A minibinder against the ATP-binding protein of an ABC transporter

A leucine, flanked on its helix by an arginine and a tyrosine, offered a hydrophobic foothold in a site rich in charged residues. It belonged to the target, the ATP-binding protein of an ABC transporter from Selenomonadaceae, whose sequence here may represent a single domain.

Target sequence: MSTKETVIAIAGVSCSRKGKKILEDVTLDVESGTVMGLLGPNGAGKTTLIRLVAGLARPDAGTIHVCGEDAAKRSVHFRRLIGLVPQENTLESELTVGESLLAYARLYGIKDAKEMVHQTAERYHLSDFLDKRPEEISGGMKRRAVIARAAMTDPAVLLLDEPSAGLDPDLRQEVWALIRKLRDAGKTLLLTTHYMEEAERLCGRIAFLRAGRLRALDTADGIRAAAGDAKDLEQAFLRLSHEEECS

Starting binder, 64 residues: MSPEEEIAKELQELLELAEENPDSTEAVREILREFFRIFLRHDLSEEVIDLAWRIVRRIEELQQ

A model of the two together, with the target as the first chain:
């Protein structure tokens, strides 16, 4: 084993919903301090896998552990290991940004929750918006607040489901900058995306998921090299899919 | 009754409301409103936080 510790261990995971296979025999490890990208088309099973890792659902087969804790038991302790940023913005419309951070800090058992909120606001440049409700701030600031809220509790892993989906280019760049800040601080991240550039720019490792199966797992450079020195990930995955069909 | 015990009672009542109204979006909205207001008032013990997490889990199940 390397000196890096495995934070997320996904072993042989299969999952069906309403009789349809969504994931089939997925194995994937995420090491401490890395950014793992789960790349694939919409409908490939990415959100399902994120929900399984978060303990929000149970697999039909296989196991998932986060810091050695079994996700399928869905314990309260397990939940505190996870910071989840879902695809939809989830700021409570009736609360200010500051109130949302405070309630979250308390739900996660943070001592001196008010101080943590102020520190978080300074770190994520939210101080001027703490007394604002979601309707009073931009979509980019809402996304920043949700990411900051999830990161505030210093979870063992941050799970980001399509973090830049639906954002215009300027807002997408702001979200990417936040993710890079977390990466550069050594946080452990698992993010899902269908954008090849997002995976290539942000992720130290990329897991390509298609039709519920893991088709590739490497660095972006490794994937491109294995696909005959493809110019980008899109070309690489097209080439790798063609080779599989011919094999 | 101590403030902590009153909060636990309020949380238990919210959980019962969620369980009695599994398909009501109006009930879920009311539960979330009151749930967060509780958390704005006080730092809470681990026991009360564990109860609160049961409410969160129940709400997530209802929102499938």
């Amino acid at each position: 084993m390397s000196t890096k510790e495995t934070v997320i261990a996904i072993a042989g995971v299969s999952c069906s919903r309403k009789g349809k296979k969504i994931l089939e025999d997925v194995t994937l490890d995420v090491e401490s301090g890395t950014v793992m990208g789960l790349l694939g088309p919409n409908g490939a099973g990415k959100t399902t896998l994120i929900r399984l890792v978060a303990g929000l659902a149970r697999p039909d087969a296989g196991t998932i552990h986060v810091c050695g804790e079994d996700a399928a038991k869905r314990s309260v302790h397990f939940r505190r290991l996870i910071g989840l940023v879902p695809q939809e913005n989830t700021l409570e419309s009736e609360l200010t940004v500051g109130e949302s951070l405070l309630a979250y800090a308390r739900l996660y058992g943070i001592k001196d929750a008010k101080e943590m909120v102020h520190q978080t606001a300074e770190r994520y440049h939210l101080s001027d918006f703490l007394d604002k409700r979601p309707e009073e701030i931009s979509g980019g600031m809402k996304r920043r607040a949700v990411i900051a809220r999830a990161a505030m509790t210093d979870p063992a892993v941050l799970l980001l489901d399509e973090p830049s989906a639906g954002l215009d280019p300027d807002l997408r760049q702001e979200v990417w900058a936040l993710i890079r800040k977390l990466r550069d601080a050594g946080k452990t991240l698992l993010l899902t995306t269908h954008y090849m550039e997002e995976a290539e720019r942000l992720c130290g490792r990329i897991a390509f998921l298609r039709a519920g199966r893991l088709r590739a797992l490497d660095t972006a450079d490794g994937i491109r090299a294995a696909a005959g020195d493809a110019k980008d990930l899109e070309q690489a995955f097209l080439r790798l899919s063609h080779e599989e069909e011919c094999s | 009754m101590s403030p902590e015990e009153e909060i636990a009672k309020e949380l238990q009542e919210l959980l019962e409301l969620a369980e009695e109204n599994p398909d009501s979006t109006e009930a879920v909205r009311e539960i979330l409103r009151e749930f967060f207001r509780i958390f704005l008032r006080h730092d809470l013990s681990e026991e009360v936080i564990d109860l609160a997490w049961r409410i969160v889990r129940r709400i997530e199940e209802l929102q499938q």

All structures and effects on binding described here were computed, and none was measured.

That leucine was target L107. In the starting model, binder F39 on helix 2 and binder W53 on helix 3 both lay against it. Binder F36 and L40 covered target residues from E92 to L102, while binder R33, D43, E46 and E60 formed salt bridges with target E94, R106, R80 and R79, respectively. Each round applied one or more swaps to the best design so far, called the reference. Swap positions always refer to the binder.

Round 1 swapped F to E at position 39 and E to Y at position 60, a pair predicted to destabilize the complex greatly. Binder F39 had rested on target A103, R106 and L107, and binder E60 had paired with target R79. The variant could not be placed reliably. A carboxylate probably suited the nonpolar patch poorly, although either swap could have contributed.

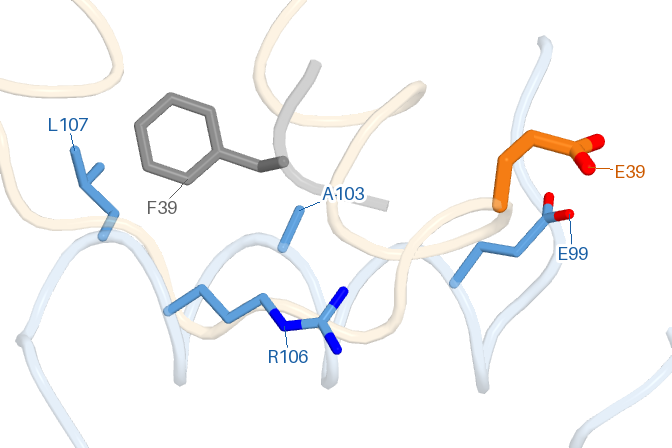
F to E at position 39, overlaid on the reference pose near target A103, R106 and L107, with the old side chain gray, the new one orange and target residues blue. Dashes in these pictures mark polar contacts in a single prediction; the text goes by what most predictions agree on, which may be fewer bonds.

In round 2, L to A at position 40 came with W to M at position 53, and strong destabilization was predicted. Binder L40 had touched target E99 and L102. Binder W53 had spanned target V76, R79, L107 and Y108 and hydrogen-bonded to the L107 backbone. Both replacements were smaller, which suggested lost packing, but no dependable pose showed it.

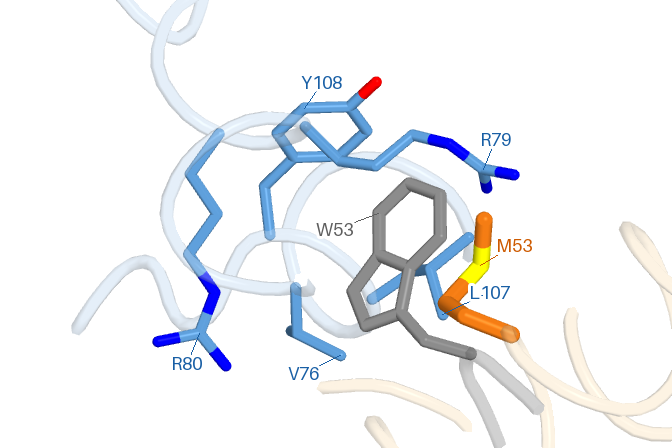
W to M at position 53, overlaid on the reference pose near target V76, R79, L107 and Y108.

Round 3 combined L to K at position 40 with E to K at position 61 and was predicted to destabilize the complex severely. Binder L40 had lain against target E99, while binder E61 had only grazed target R74. Lysine might have been attracted at the first site and repelled at the second, but the modelled placement was too uncertain to tell.

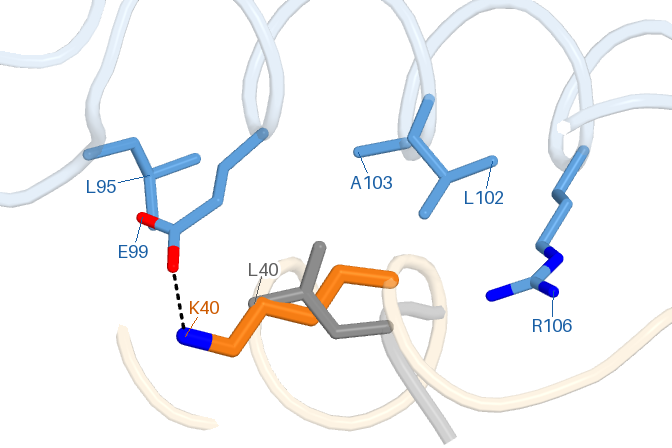
L to K at position 40, with target L95, E99, L102 and R106.

Round 4 altered helix 2 with F to L at position 36, F to Y at position 39 and L to A at position 40. The prediction was a far less stable complex. Binder F36, which had covered target E92 and L95, lost its ring, and the ring facing target A103 and L107 acquired a polar hydroxyl. Without a trustworthy pose, the cause stayed unresolved.

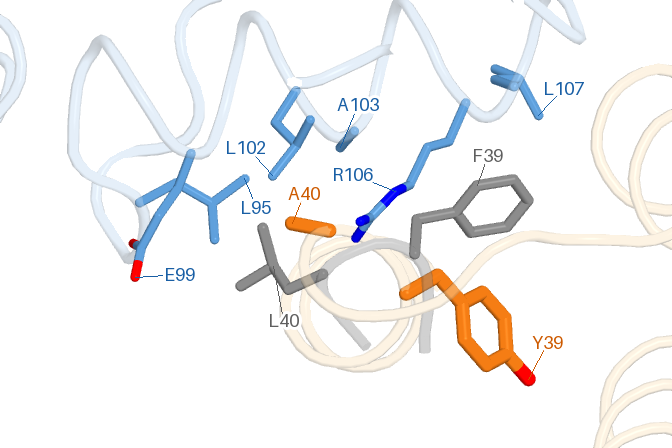
L to A at position 40 and F to Y at position 39, with target L95, E99, A103, R106 and L107.

The single swap of round 5, F to L at position 35, left predicted stability essentially unchanged. Binder F35, on helix 2, had brushed target L107, and leucine found no lasting partner. Polar links from binder F39, H42 and D43 to target R106 also disappeared, apparently at little net cost. The starting design remained the reference.

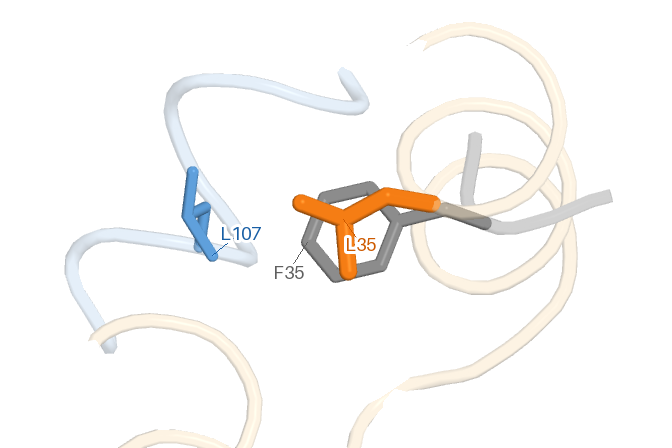
F to L at position 35, with target L107.

Round 6 brought F to M at position 35, L to V at position 40 and I to Y at position 49, together predicted to destabilize the complex. Binder I49, on helix 3, had sat loosely beside target R80, R106, L107 and G109. Tyrosine may have crowded that space, and valine generally favors helices less than leucine does, but no reliable pose supported either explanation.

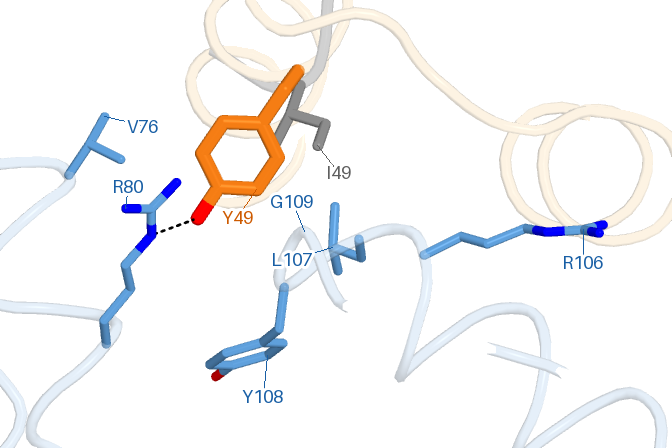
I to Y at position 49, with target R80, R106, L107 and G109.

Round 7 swapped L to K at position 32, which was predicted to stabilize the complex. The leucine, on helix 2, had made no persistent target contact, whereas lysine just reached target E92, plausibly drawn by its opposite charge. Helix 3 also changed partners: binder D50 paired with target R79, binder E60 paired with target R51, and binder V56 met target L107. The bridge from binder E46 to target R80 was among the contacts lost. This variant became the reference.

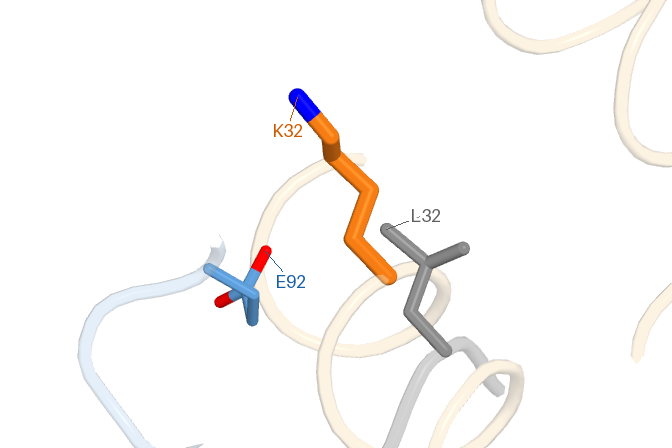
L to K at position 32, with target E92.

Round 8 tried K to G at position 32 with F to Q at position 35, and predicted stability fell. The light contacts with target E92 and L107 vanished, as did the packing of binder V56 against target L107. Glycine removed the complementary charge and may have loosened helix 2, though its effect could not be separated from that of glutamine.

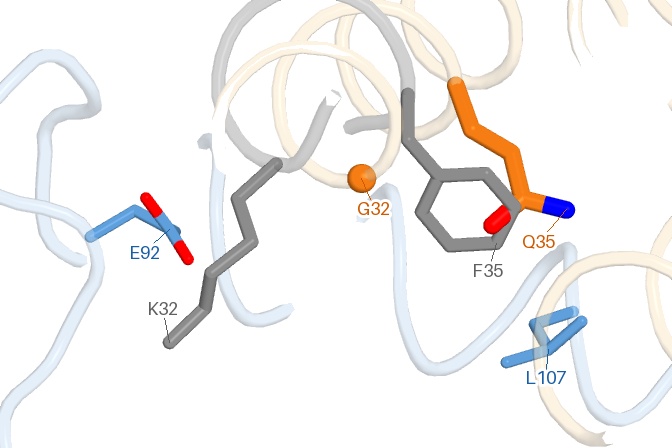
K to G at position 32 and F to Q at position 35, with target E92 and L107.

In round 9, H to N at position 42, W to I at position 53 and E to L at position 60 were predicted to destabilize the complex sharply. No credible pose emerged. Binder H42, in the loop between helices 2 and 3, had been peripheral, and binder E60 had bridged to target R51. Isoleucine could supply neither the broad face of binder W53 nor its side-chain hydrogen-bond donor, making that swap a reasonable suspect.

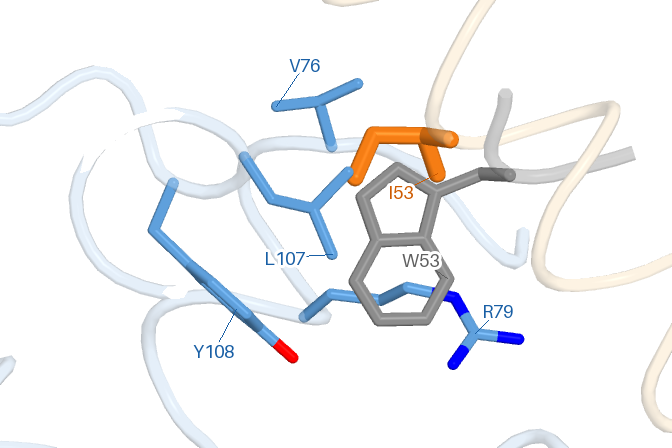
W to I at position 53, with target V76, R79, L107 and Y108.

Round 10 paired R to K at position 37 with L to R at position 40, for a large predicted loss of stability. On helix 2, binder K37 newly touched target E94. Binder R40 lay along target L95 and E99, formed a salt bridge with the latter and kept the backbone hydrogen bond to target R106. These seemingly favorable contacts did not explain the result.

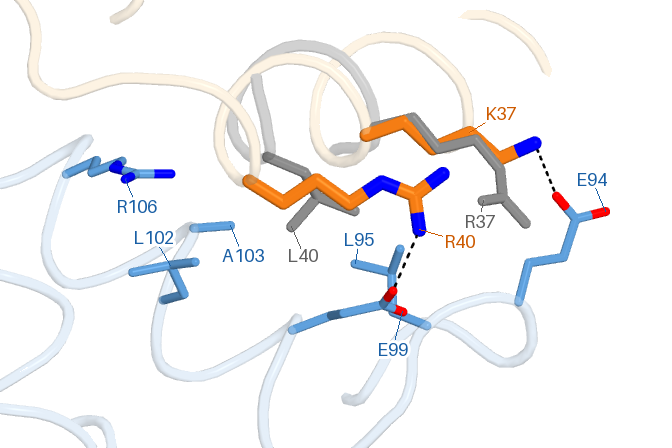
L to R at position 40 and R to K at position 37, with target E94, L95, E99 and R106.

Round 11 introduced L to A at position 40, V to Y at position 56 and R to W at position 57. The set was predicted to stabilize the complex and was carried forward. Binder R57 had sat close to the like charges of target R74 and R79, whereas tryptophan packed against both and against target L56. Replacing repulsion with an aromatic face, a good partner for arginine, probably helped, although no swap was isolated. Binder A40 met target L95 and retained the backbone bond to target R106, while binder Y56 only skimmed target L56.

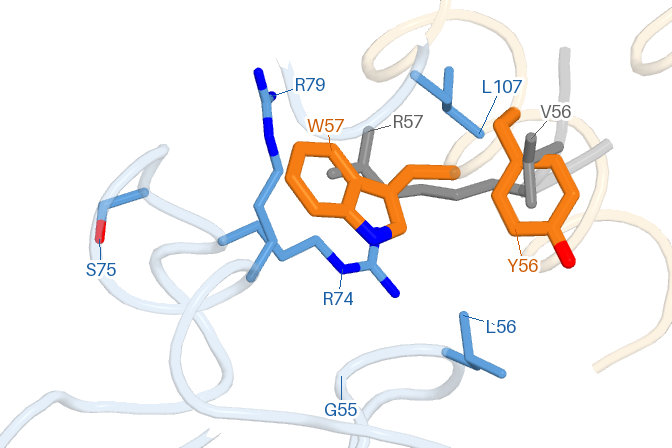
R to W at position 57 and V to Y at position 56, with target L56, R74, R79 and L107.

Round 12 made the swaps R to K at position 41, D to E at position 43 and Q to K at position 63, which were predicted to destabilize the complex. Binder K41 stayed marginal, but loop residue E43 touched target R106 less than aspartate had, and binder F39 lost its packing there too. Near the binder's end, K63 approached target R51, possibly adding repulsion.

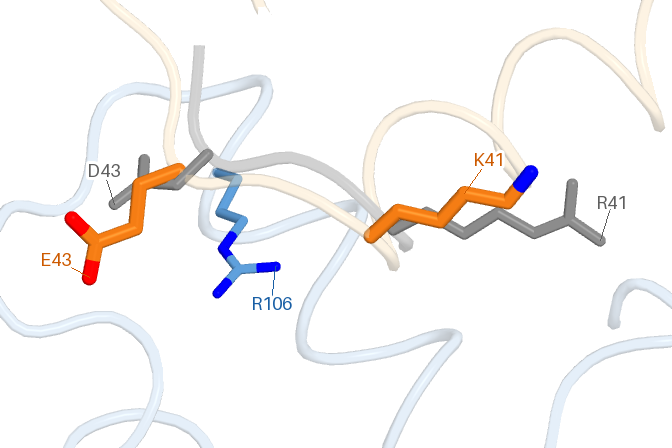
D to E at position 43 and R to K at position 41, with target R106.

H to Y at position 42, in round 13, was predicted to be roughly neutral, and the reference stood. Both side chains made only glancing contact with target R106, so the larger ring presumably found little extra surface to cover from this loop position.

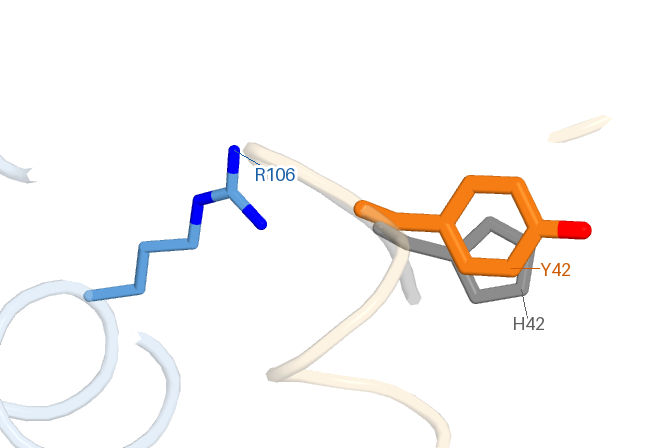
H to Y at position 42, with target R106.

Round 14 joined F to I at position 39 with E to K at position 61, and predicted stability dropped steeply. Isoleucine still touched target A103 and L107 but lost both the packing and the backbone hydrogen bond with target R106. Binder E61 had by then formed salt bridges with target R58 and R74, which lysine could not maintain. Either loss might have been costly.

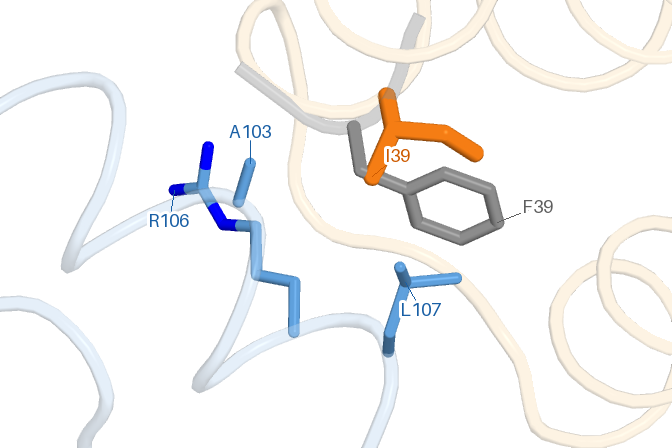
F to I at position 39, with target A103, R106 and L107.

Round 15 combined R to D at position 54 with E to L at position 60. The pair was predicted to stabilize the complex greatly and entered the reference. Binder L60 gave up glutamate's bridge to target R51 but stayed against target L56, for which a hydrocarbon was probably the better match. Neither residue at position 54 held a steady target contact, though aspartate may have suited the arginine-rich surface facing helix 3, so credit remained undivided. Elsewhere, binder K32 formed a salt bridge with target E92, and binder Y56 settled onto target L107.

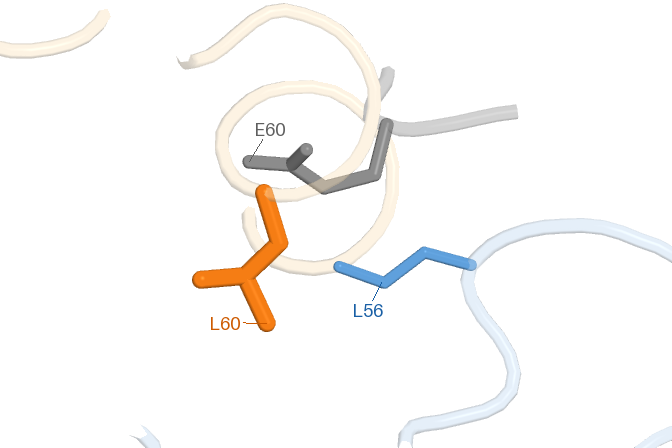
E to L at position 60 beside target L56, with the earlier binder overlaid on the new pose.

In round 16, H to N at position 42, D to E at position 43 and W to M at position 53 were predicted to destabilize the complex strongly. Binder N42 remained peripheral, and binder E43 bridged to target R106. Methionine still reached target R79, L107 and Y108, but the hydrogen bond to the L107 backbone was gone, as were the salt bridges of binder K32 and D50. This suggested that flexible hydrophobic bulk could not replace the indole.

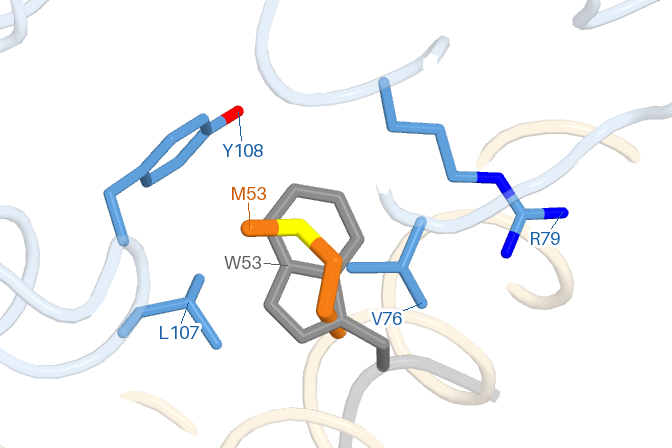
W to M at position 53, with target V76, R79, L107 and Y108.

Round 17 tested F to I at position 39, A to V at position 40 and H to R at position 42, giving a much less stable predicted complex. Binder I39 kept only target A103, losing R106 and L107. Binder V40 gained packing with target E99 and A103, and binder R42 made a backbone hydrogen bond to target R106. Those additions apparently could not offset the missing ring, or carried costs of their own.

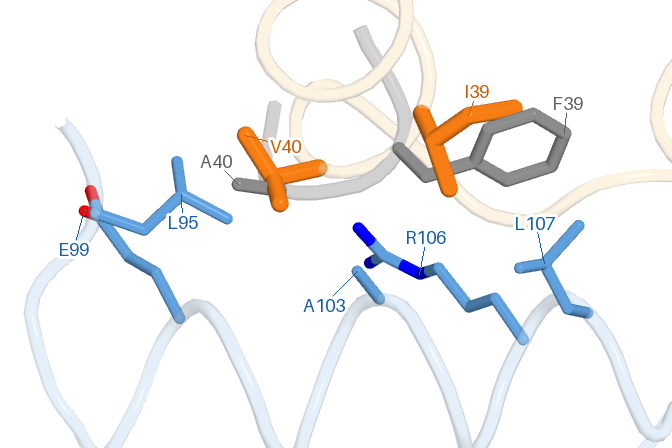
A to V at position 40 and F to I at position 39, with target L95, E99, A103, R106 and L107.

Round 18 swapped I to R at position 49, which alone was predicted to destabilize the complex severely. Arginine pressed against target L107 and G109, where isoleucine had made light contact, and the bridges from binder K32 to target E92 and from binder D50 to target R79 were lost. As with the earlier tyrosine, extra bulk may have disturbed the binder's seating.

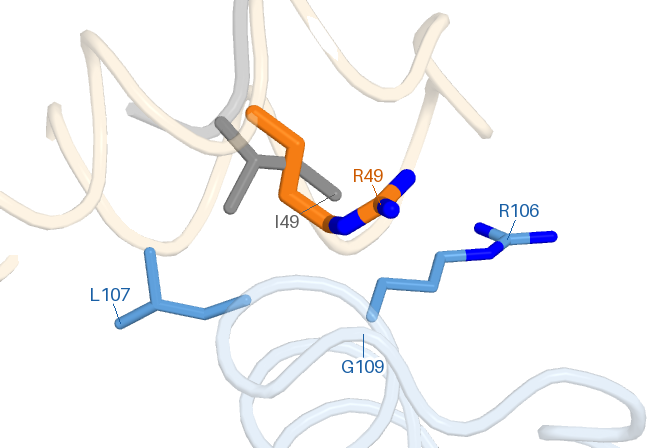
I to R at position 49, with target R106, L107 and G109.

The best design was that of round 15, predicted to form a far more stable complex than the start, with a confidently modelled interface. It carried K32, A40, D54, Y56, W57 and L60 in place of the original binder residues.

Final binder: MSPEEEIAKELQELLELAEENPDSTEAVREIKREFFRIFARHDLSEEVIDLAWDIYWRILELQQ

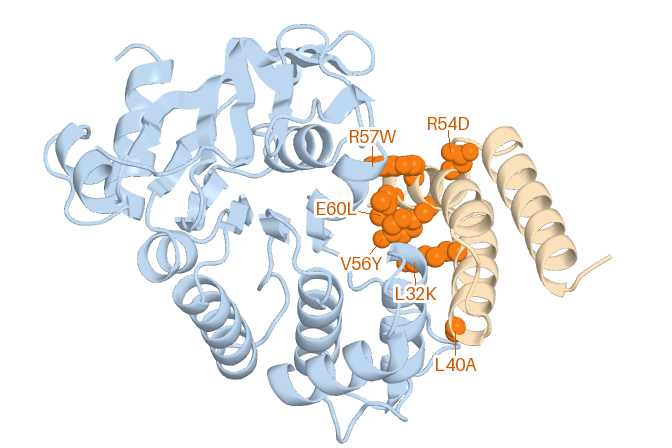
The whole final complex, with the target pale blue, the binder pale orange and side chains that differ from the start as orange spheres.

The predictions favored an aromatic core around target L107: binder F39 across target A103, R106 and L107, and binder W53 against target R79 and Y108 with a hydrogen bond to the L107 backbone, supported by binder F35 and Y56. Near target L56, they favored a combination with a broad ring at binder position 57 and an aliphatic side chain at 60. Complementary charges completed the interface, with binder K32, R33, D50 and E61 meeting target E92, E94, R79 and R74, respectively. Alanine sufficed at binder position 40 in that setting, and positions 35 and 42 each tolerated a modest swap.

The clearest thing to avoid was arginine at binder position 49. Designs that replaced F39 or W53, or put a positive charge at position 40 or 61, were also consistently predicted to destabilize the complex, although those swaps were only ever tried alongside others.